Target, the Cupin type-2 domain-containing protein from Bradyrhizobium: MKTTFGLLLAVLLSLPANAQDSPFRKELKRADLTGTNLEVITSISEIKPGESSTLHIHHGEESFYVLEGGTIERPDGQQVPFPTATTGINVRDMPHGAFKVVGDATIKILTVHIVDKGKPLYDRSPSK

Starting minibinder: MREFSEKEKKFLLELYELAKKQGYFASYIDLDNDEELDFYFKSYKKWSENNPEAKKLFEDFDA

A model of the two together, with the target as the first chain:
Amino acid sequence: MKTTFGLLLAVLLSLPANAQDSPFRKELKRADLTGTNLEVITSISEIKPGESSTLHIHHGEESFYVLEGGTIERPDGQQVPFPTATTGINVRDMPHGAFKVVGDATIKILTVHIVDKGKPLYDRSPSK
Amino acid sequence: MREFSEKEKKFLLELYELAKKQGYFASYIDLDNDEELDFYFKSYKKWSENNPEAKKLFEDFDA
């Protein structure tokens, strides 16, 4: 009997349509921000040498802390350090994330997003 | 795909510097990539809706 194949395929096709975010990001926790229509998402991103992050915005704020630093190449080709313990805030609608990891070190970043519920976490087409 | 004038590129750099001045992280702008420039322009426009200094820059640019 081959009925199991049909059910498995249907389940895969019915998965929630999440906007494609980063292939490097692993979500750890997600919860509603009490008293708001926002959600809080804690993740770790790991980006290996030779891999590139692409330009995007979020529908809310992202706070980040670099757990393991390295070297990045900016879009202009300049290689700059991205040290361990670097912190920052990507505010709502601020374009960021365009870089390539270079050198020998994988960059590991802890991120907390506080963003609108029900919207894609990564927006690479903000023409709306 | 539209092309960006030198005036528009200079304006995008002003917004980039404003974001840095306000203490926010912002990606360096590839001034030779028209698709990314369009993305920056639209994104900064959205950001400006809730940022009085950026809003003023857009108003002056549009004048």

All structures and effects on binding described here came from computer prediction, not from experiments.

## Round 1: F25Y+N50H

Note on F25Y+N50H: predicted binding went up sharply. In the binder's second helix, Asn50 had made no lasting contact, whereas His50 lay against target Arg92 and hydrogen-bonded to its backbone and to Asp93. In the binder's loop, Tyr25 kept phenylalanine's contact with target Phe64 and the backbone hydrogen bond to Ile89, but lost Phe82. Binder Tyr28 also gained a hydrogen bond to target Asp76, while a few other contacts lapsed. This round could not divide the credit, and both replacements entered the parent sequence.

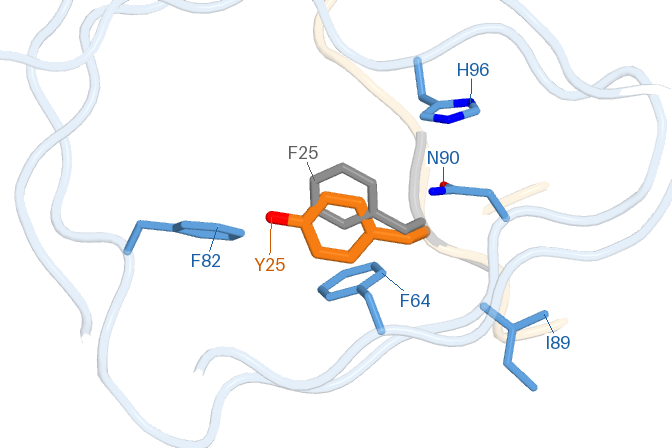
F25Y near target Phe64, Phe82 and Ile89, with the old side chain gray, the new one orange and target residues blue. Dashes in these pictures mark polar contacts in a single prediction; the description keeps to bonds found in a majority of the models.

## Round 2: K42M

According to the structural model, K42M greatly decreased binding, and the binder could not be placed reliably. Lys42, in its second helix, had only grazed target Pro126 and Ser127, so the contacts did not explain the drop. Losing a positive charge may have mattered. Lysine stayed.

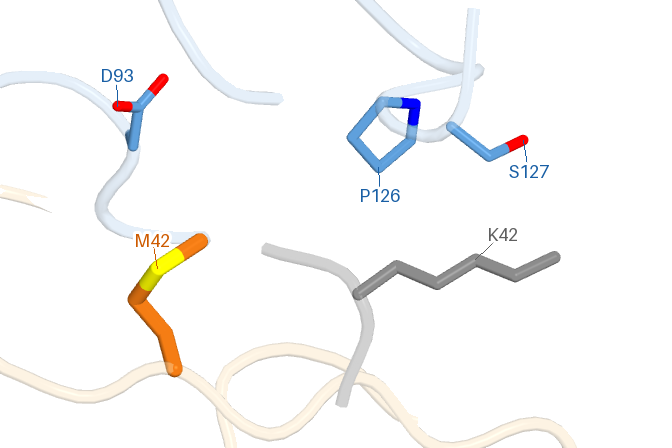
K42M, overlaid on the parent's pose, near target Asp93, Pro126 and Ser127.

## Round 3: Y25F

Predicted binding with Y25F held. Like tyrosine, binder Phe25 touched target Phe64 and made the backbone hydrogen bond to Ile89. The hydroxyl therefore seemed dispensable, which pointed to N50H as the source of the first round's gain. The parent sequence kept Tyr25.

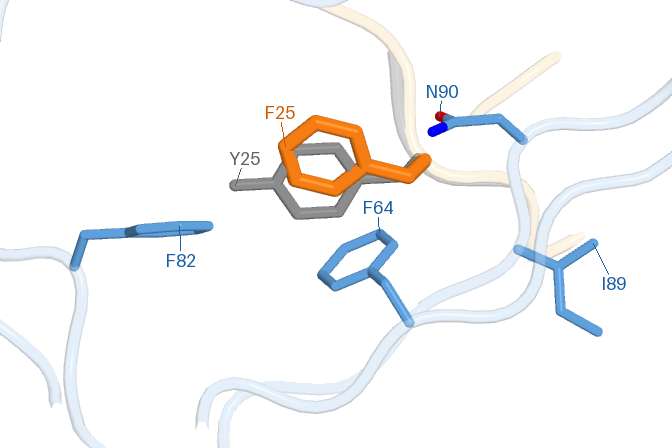
Y25F near target Phe64, Phe82 and Ile89.

## Round 4: Y25F+A26V

Note on Y25F+A26V: computed binding went down steeply, leaving no dependable bound structure. Since Y25F alone had been neutral, suspicion fell on A26V. Binder Ala26 had no consistent target contact in the parent, but a branched valine might have crowded or distorted the loop beside the backbone bond to target Ile89. The pair was dropped.

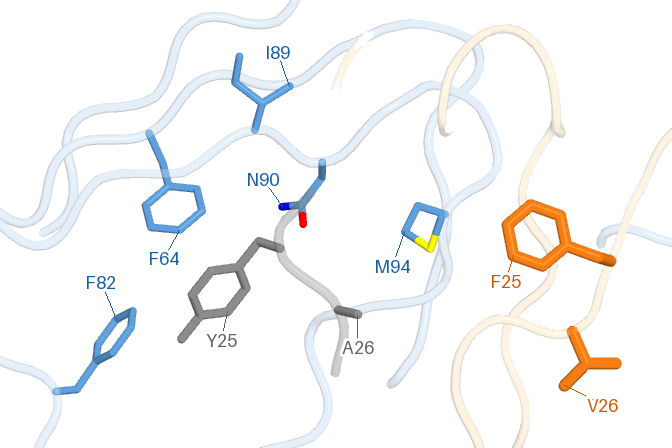
Y25F+A26V, overlaid on the parent's pose, near target Phe64, Ile89 and Met94.

## Round 5: W47Q

According to the structural model, W47Q decreased binding. Trp47, in the binder's second helix, had rested against target Met94. Glutamine reached both Met94 and Asp93, and the binder's loop gained contacts, although its Tyr28 lost the hydrogen bond to target Asp76. A broad aromatic ring probably covered the nonpolar methionine better than a polar amide could. Tryptophan was retained.

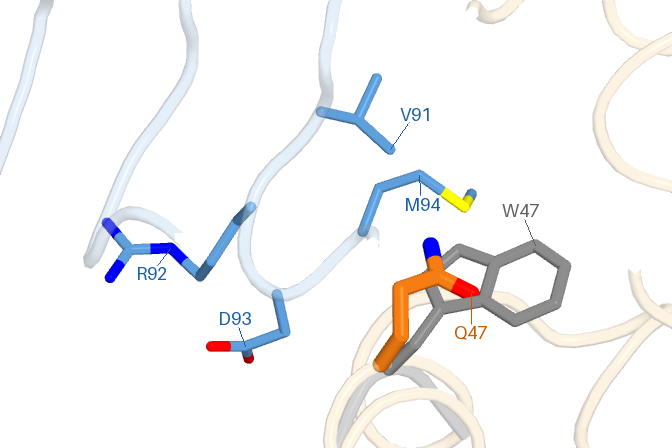
W47Q near target Val91, Asp93 and Met94.

## Round 6: H50Q

Predicted binding with H50Q worsened considerably. Binder Gln50 only brushed target Arg92 and lost histidine's hydrogen bonds to the Arg92 backbone and Asp93. Binder Lys46 also left target Ile57. Glutamine can form hydrogen bonds too, so the rigid ring of histidine seemed to offer a geometry that suited this target loop. His50 stayed.

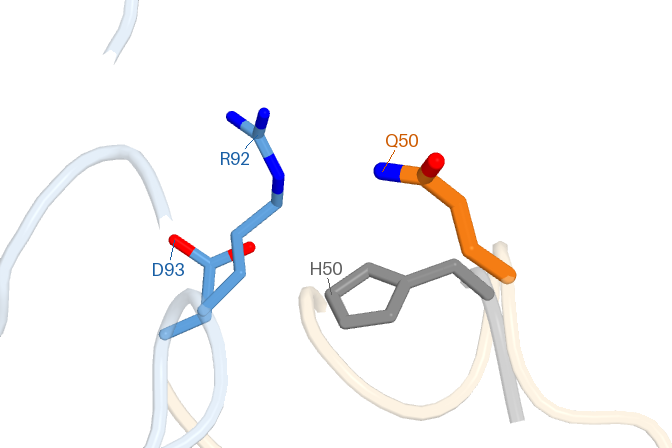
H50Q near target Arg92 and Asp93.

## Round 7: Y24R

Note on Y24R: modelled binding went down. Tyr24, in the binder's loop, had lain against target Ile89 and Val91. Arginine kept Val91 but traded Ile89 for Met94, and among other shifts, binder Tyr28 lost its hydrogen bond to target Asp76. This nonpolar patch probably suited a ring better than a flexible, charged side chain. The replacement was discarded.

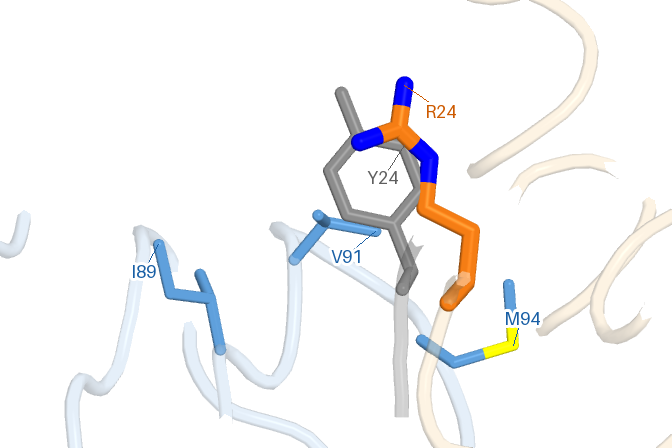
Y24R near target Ile89, Val91 and Met94.

## Round 8: K42R

According to the structural model, K42R left binding essentially unaffected. Where the binder's lysine had hardly reached the target, arginine met Pro126 and hydrogen-bonded to its backbone, without evident benefit. Set beside K42M, this suggested that positive charge mattered more here than a particular contact. The parent sequence was unchanged.

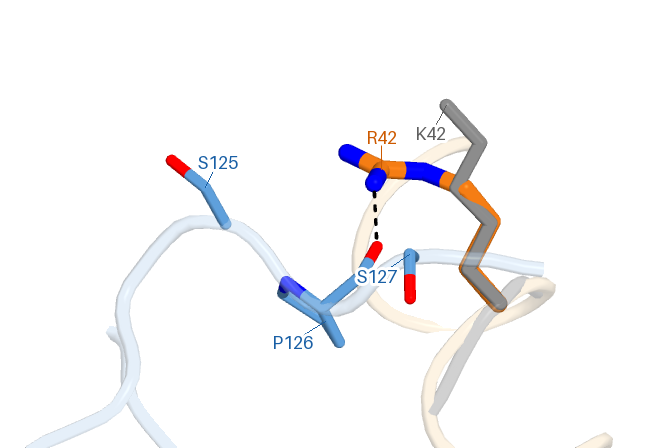
K42R near target Ser125, Pro126 and Ser127.

## Round 9: A19M+H50W

Predicted binding with A19M+H50W worsened greatly, and no trustworthy complex emerged. Ala19, in the binder's first helix, had touched target Met94, while His50 had bonded to target Arg92 and Asp93. Methionine might have crowded the first site, and tryptophan might have been unable to reproduce the bonds at the second. Their effects could not be separated, and neither was kept.

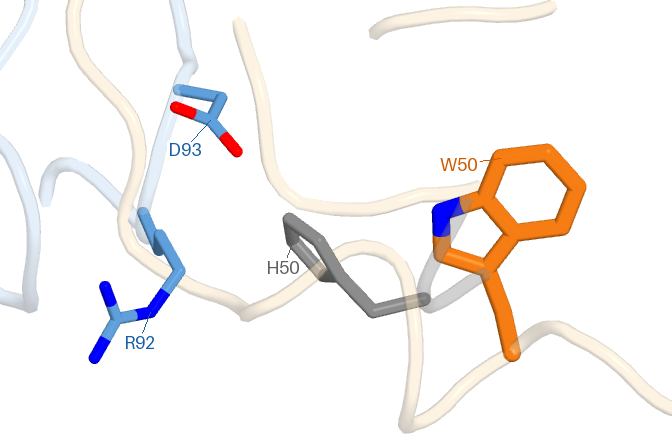
H50W, overlaid on the parent's pose, near target Arg92 and Asp93.

## Round 10: Y28M+W47Q

Note on Y28M+W47Q: predicted binding went down. In the binder's loop, Met28 still touched target Arg74 and Asp76 but lacked tyrosine's hydrogen bond to Asp76. Binder Gln47 again met target Asp93 and Met94. W47Q alone had already caused a decline, so the cost of Y28M remained uncertain. Both were set aside.

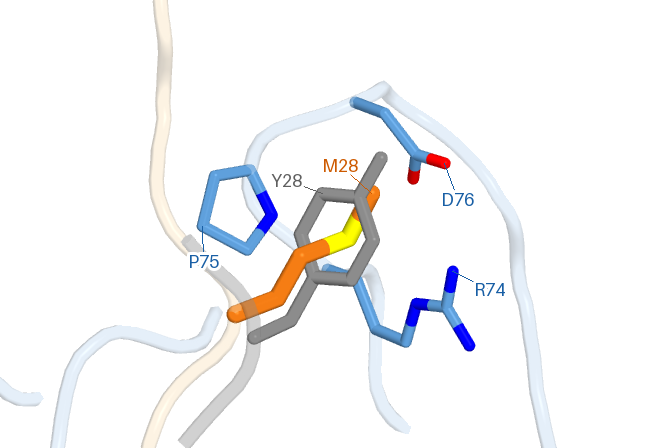
Y28M near target Arg74, Pro75 and Asp76.

## Round 11: Y44H

According to the structural model, Y44H decreased binding. Tyr44, in the binder's second helix, had covered target Met94 and Pro95, but histidine reached only Met94. Binder Ala19 and Lys46 also lost contacts, while Tyr25 and Trp47 gained some. The smaller, more polar ring was probably a poorer cover for this nonpolar stretch. Tyr44 remained.

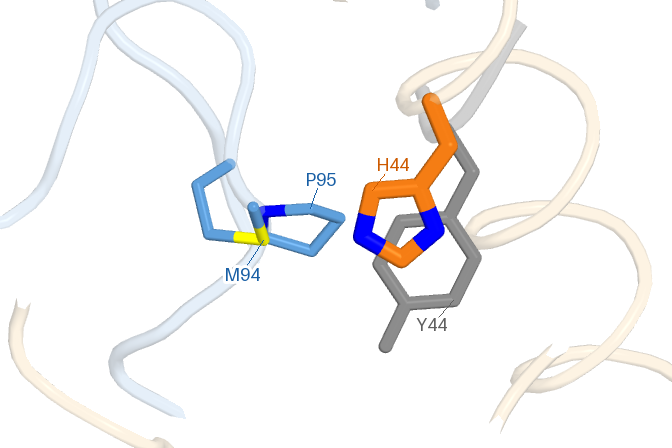
Y44H near target Met94 and Pro95.

## Round 12: Y40F

Predicted binding with Y40F improved. Both rings at this position in the binder's second helix sat against target Leu55 and Pro95, so the contacts alone gave no explanation. Removing the hydroxyl may have avoided burying a polar group between nonpolar partners. Phe40 joined the parent sequence.

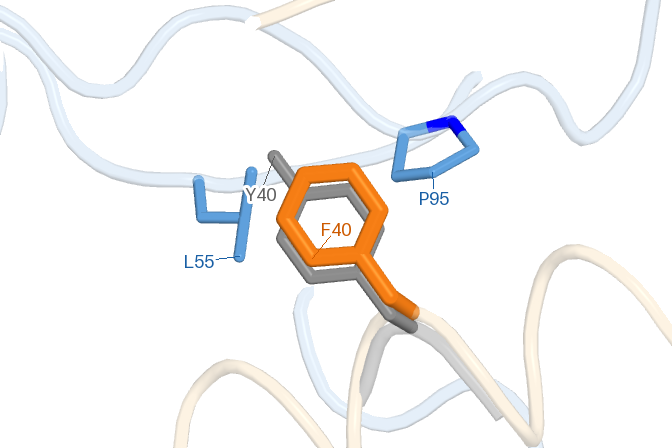
Y40F near target Leu55 and Pro95.

## Round 13: E59D

Note on E59D: computed binding stayed put. Neither glutamate nor aspartate at this position in the binder's third helix made a lasting target contact. Shortening the side chain while keeping its charge apparently mattered little, and the replacement was not carried forward.

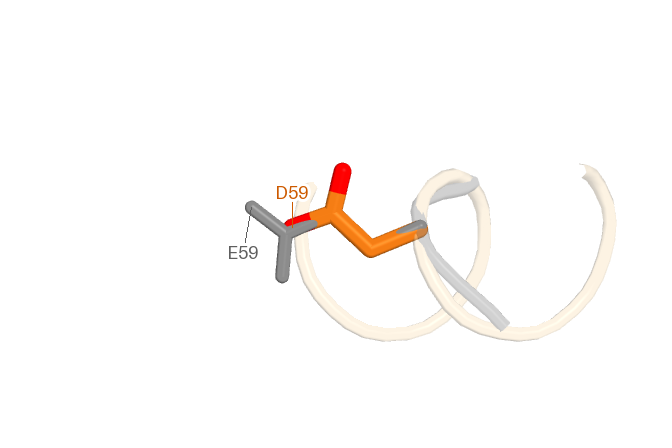
E59D, with no target residue close enough to be drawn.

## Round 14: Y28M+K42N

According to the structural model, Y28M+K42N decreased binding. Binder Met28 touched target Arg74, Pro75 and Asp76, again without the hydrogen bond. Binder Asn42 only skimmed target Pro126 and Ser127, whereas lysine had rested against Ser127 in this parent. Binder Ser27 gained hydrogen bonds to the target backbone, but Tyr24 and Tyr44 lost contacts. The missing Asp76 bond, the missing charge or both could have been responsible. Neither replacement was adopted.

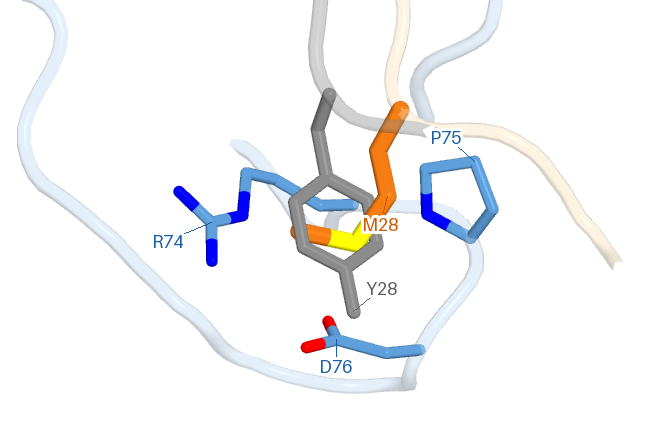
Y28M near target Arg74, Pro75 and Asp76.

## Round 15: Y28F+F40T

Predicted binding with Y28F+F40T worsened sharply, with no reliable placement on the target. Y28F removed the binder hydroxyl that had probably supplied the bond to target Asp76. F40T put a small polar residue where a ring had met target Leu55 and Pro95. Either loss could have contributed, and the parent sequence stood.

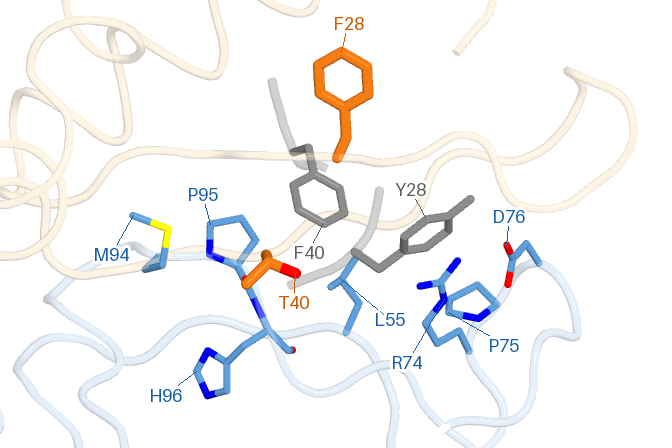
Y28F+F40T, overlaid on the parent's pose, near target Leu55, Arg74, Asp76 and Pro95.

## Round 16: F39L+K46G

Note on F39L+K46G: modelled binding went down drastically, and the bound arrangement became uncertain. In the binder's second helix, Phe39 had nestled among target Leu55, His56, Ile57, Pro95, Arg124 and Pro126, while Lys46 had touched target Ile57, Asp93 and Pro126. Leucine may have underfilled the first site. Glycine removed a side chain beside an acidic partner and may have loosened the helix. Neither could be blamed alone, and both were dropped.

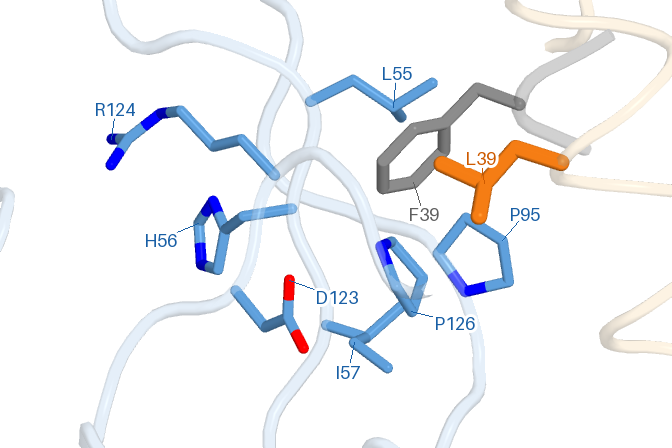
F39L near target Leu55, His56, Ile57, Pro95, Arg124 and Pro126.

## Round 17: Y25W+E36I

According to the structural model, Y25W+E36I increased binding. Binder Trp25 kept the contact with target Phe64 and the backbone bond to Ile89, and extended to Phe82, Thr86 and Asn90. In the second helix, binder Ile36 touched target Leu55 and Pro75, as glutamate had. Binder Trp47 also gained target Val91. The larger ring plausibly covered more of the target's strands, and isoleucine plausibly suited its nonpolar neighbors better than an acid, but neither was tested alone. Both were kept.

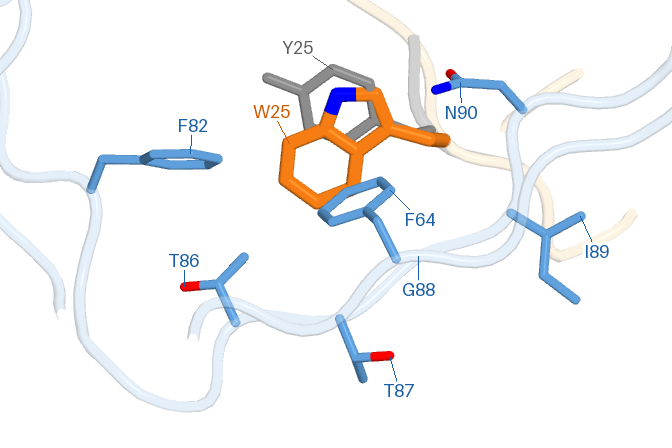
Y25W near target Phe64, Phe82, Thr86, Ile89 and Asn90.

## The resulting design

The best design carried F25W+E36I+Y40F+N50H relative to the start. It had a confidently modelled interface and was predicted to bind far better.

Final sequence: MREFSEKEKKFLLELYELAKKQGYWASYIDLDNDEILDFFFKSYKKWSEHNPEAKKLFEDFDA

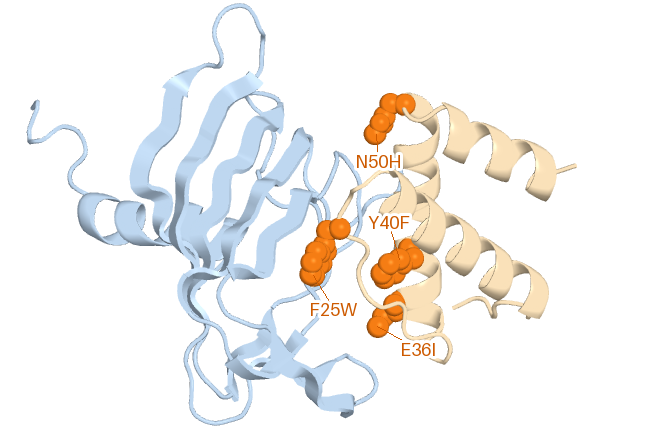
The whole final complex, with the target pale blue, the binder pale orange and side chains that differ from the start as orange spheres.

## What the predictions favored

The predictions favored aromatic side chains over the target's nonpolar surface, together with a few well-placed hydrogen bonds. In the binder's second helix, the clearest preference was His50, bonded to target Arg92 and Asp93. Phe40 suited target Leu55 and Pro95, while Tyr44 and Trp47 covered target Met94. Binder Phe39 had the broadest contacts, and it, Lys46 and Ile36 belonged to the favored design, though none was varied alone.

In the binder's loop, the model favored Tyr24 against target Ile89 and Val91. Position 25 accepted each aromatic residue tried, with its backbone bonded to target Ile89, and tryptophan appeared in the best design. Binder Tyr28 supplied a hydrogen bond to target Asp76, although its value was never isolated.

The predictions argued against polar or charged substitutes for the binder's rings at 24, 44 and 47, glutamine at 50, methionine for the positive residue at 42, and probably valine at 26. New contacts alone did not ensure better predicted binding, and matching each side chain's chemistry to its partners seemed to matter more.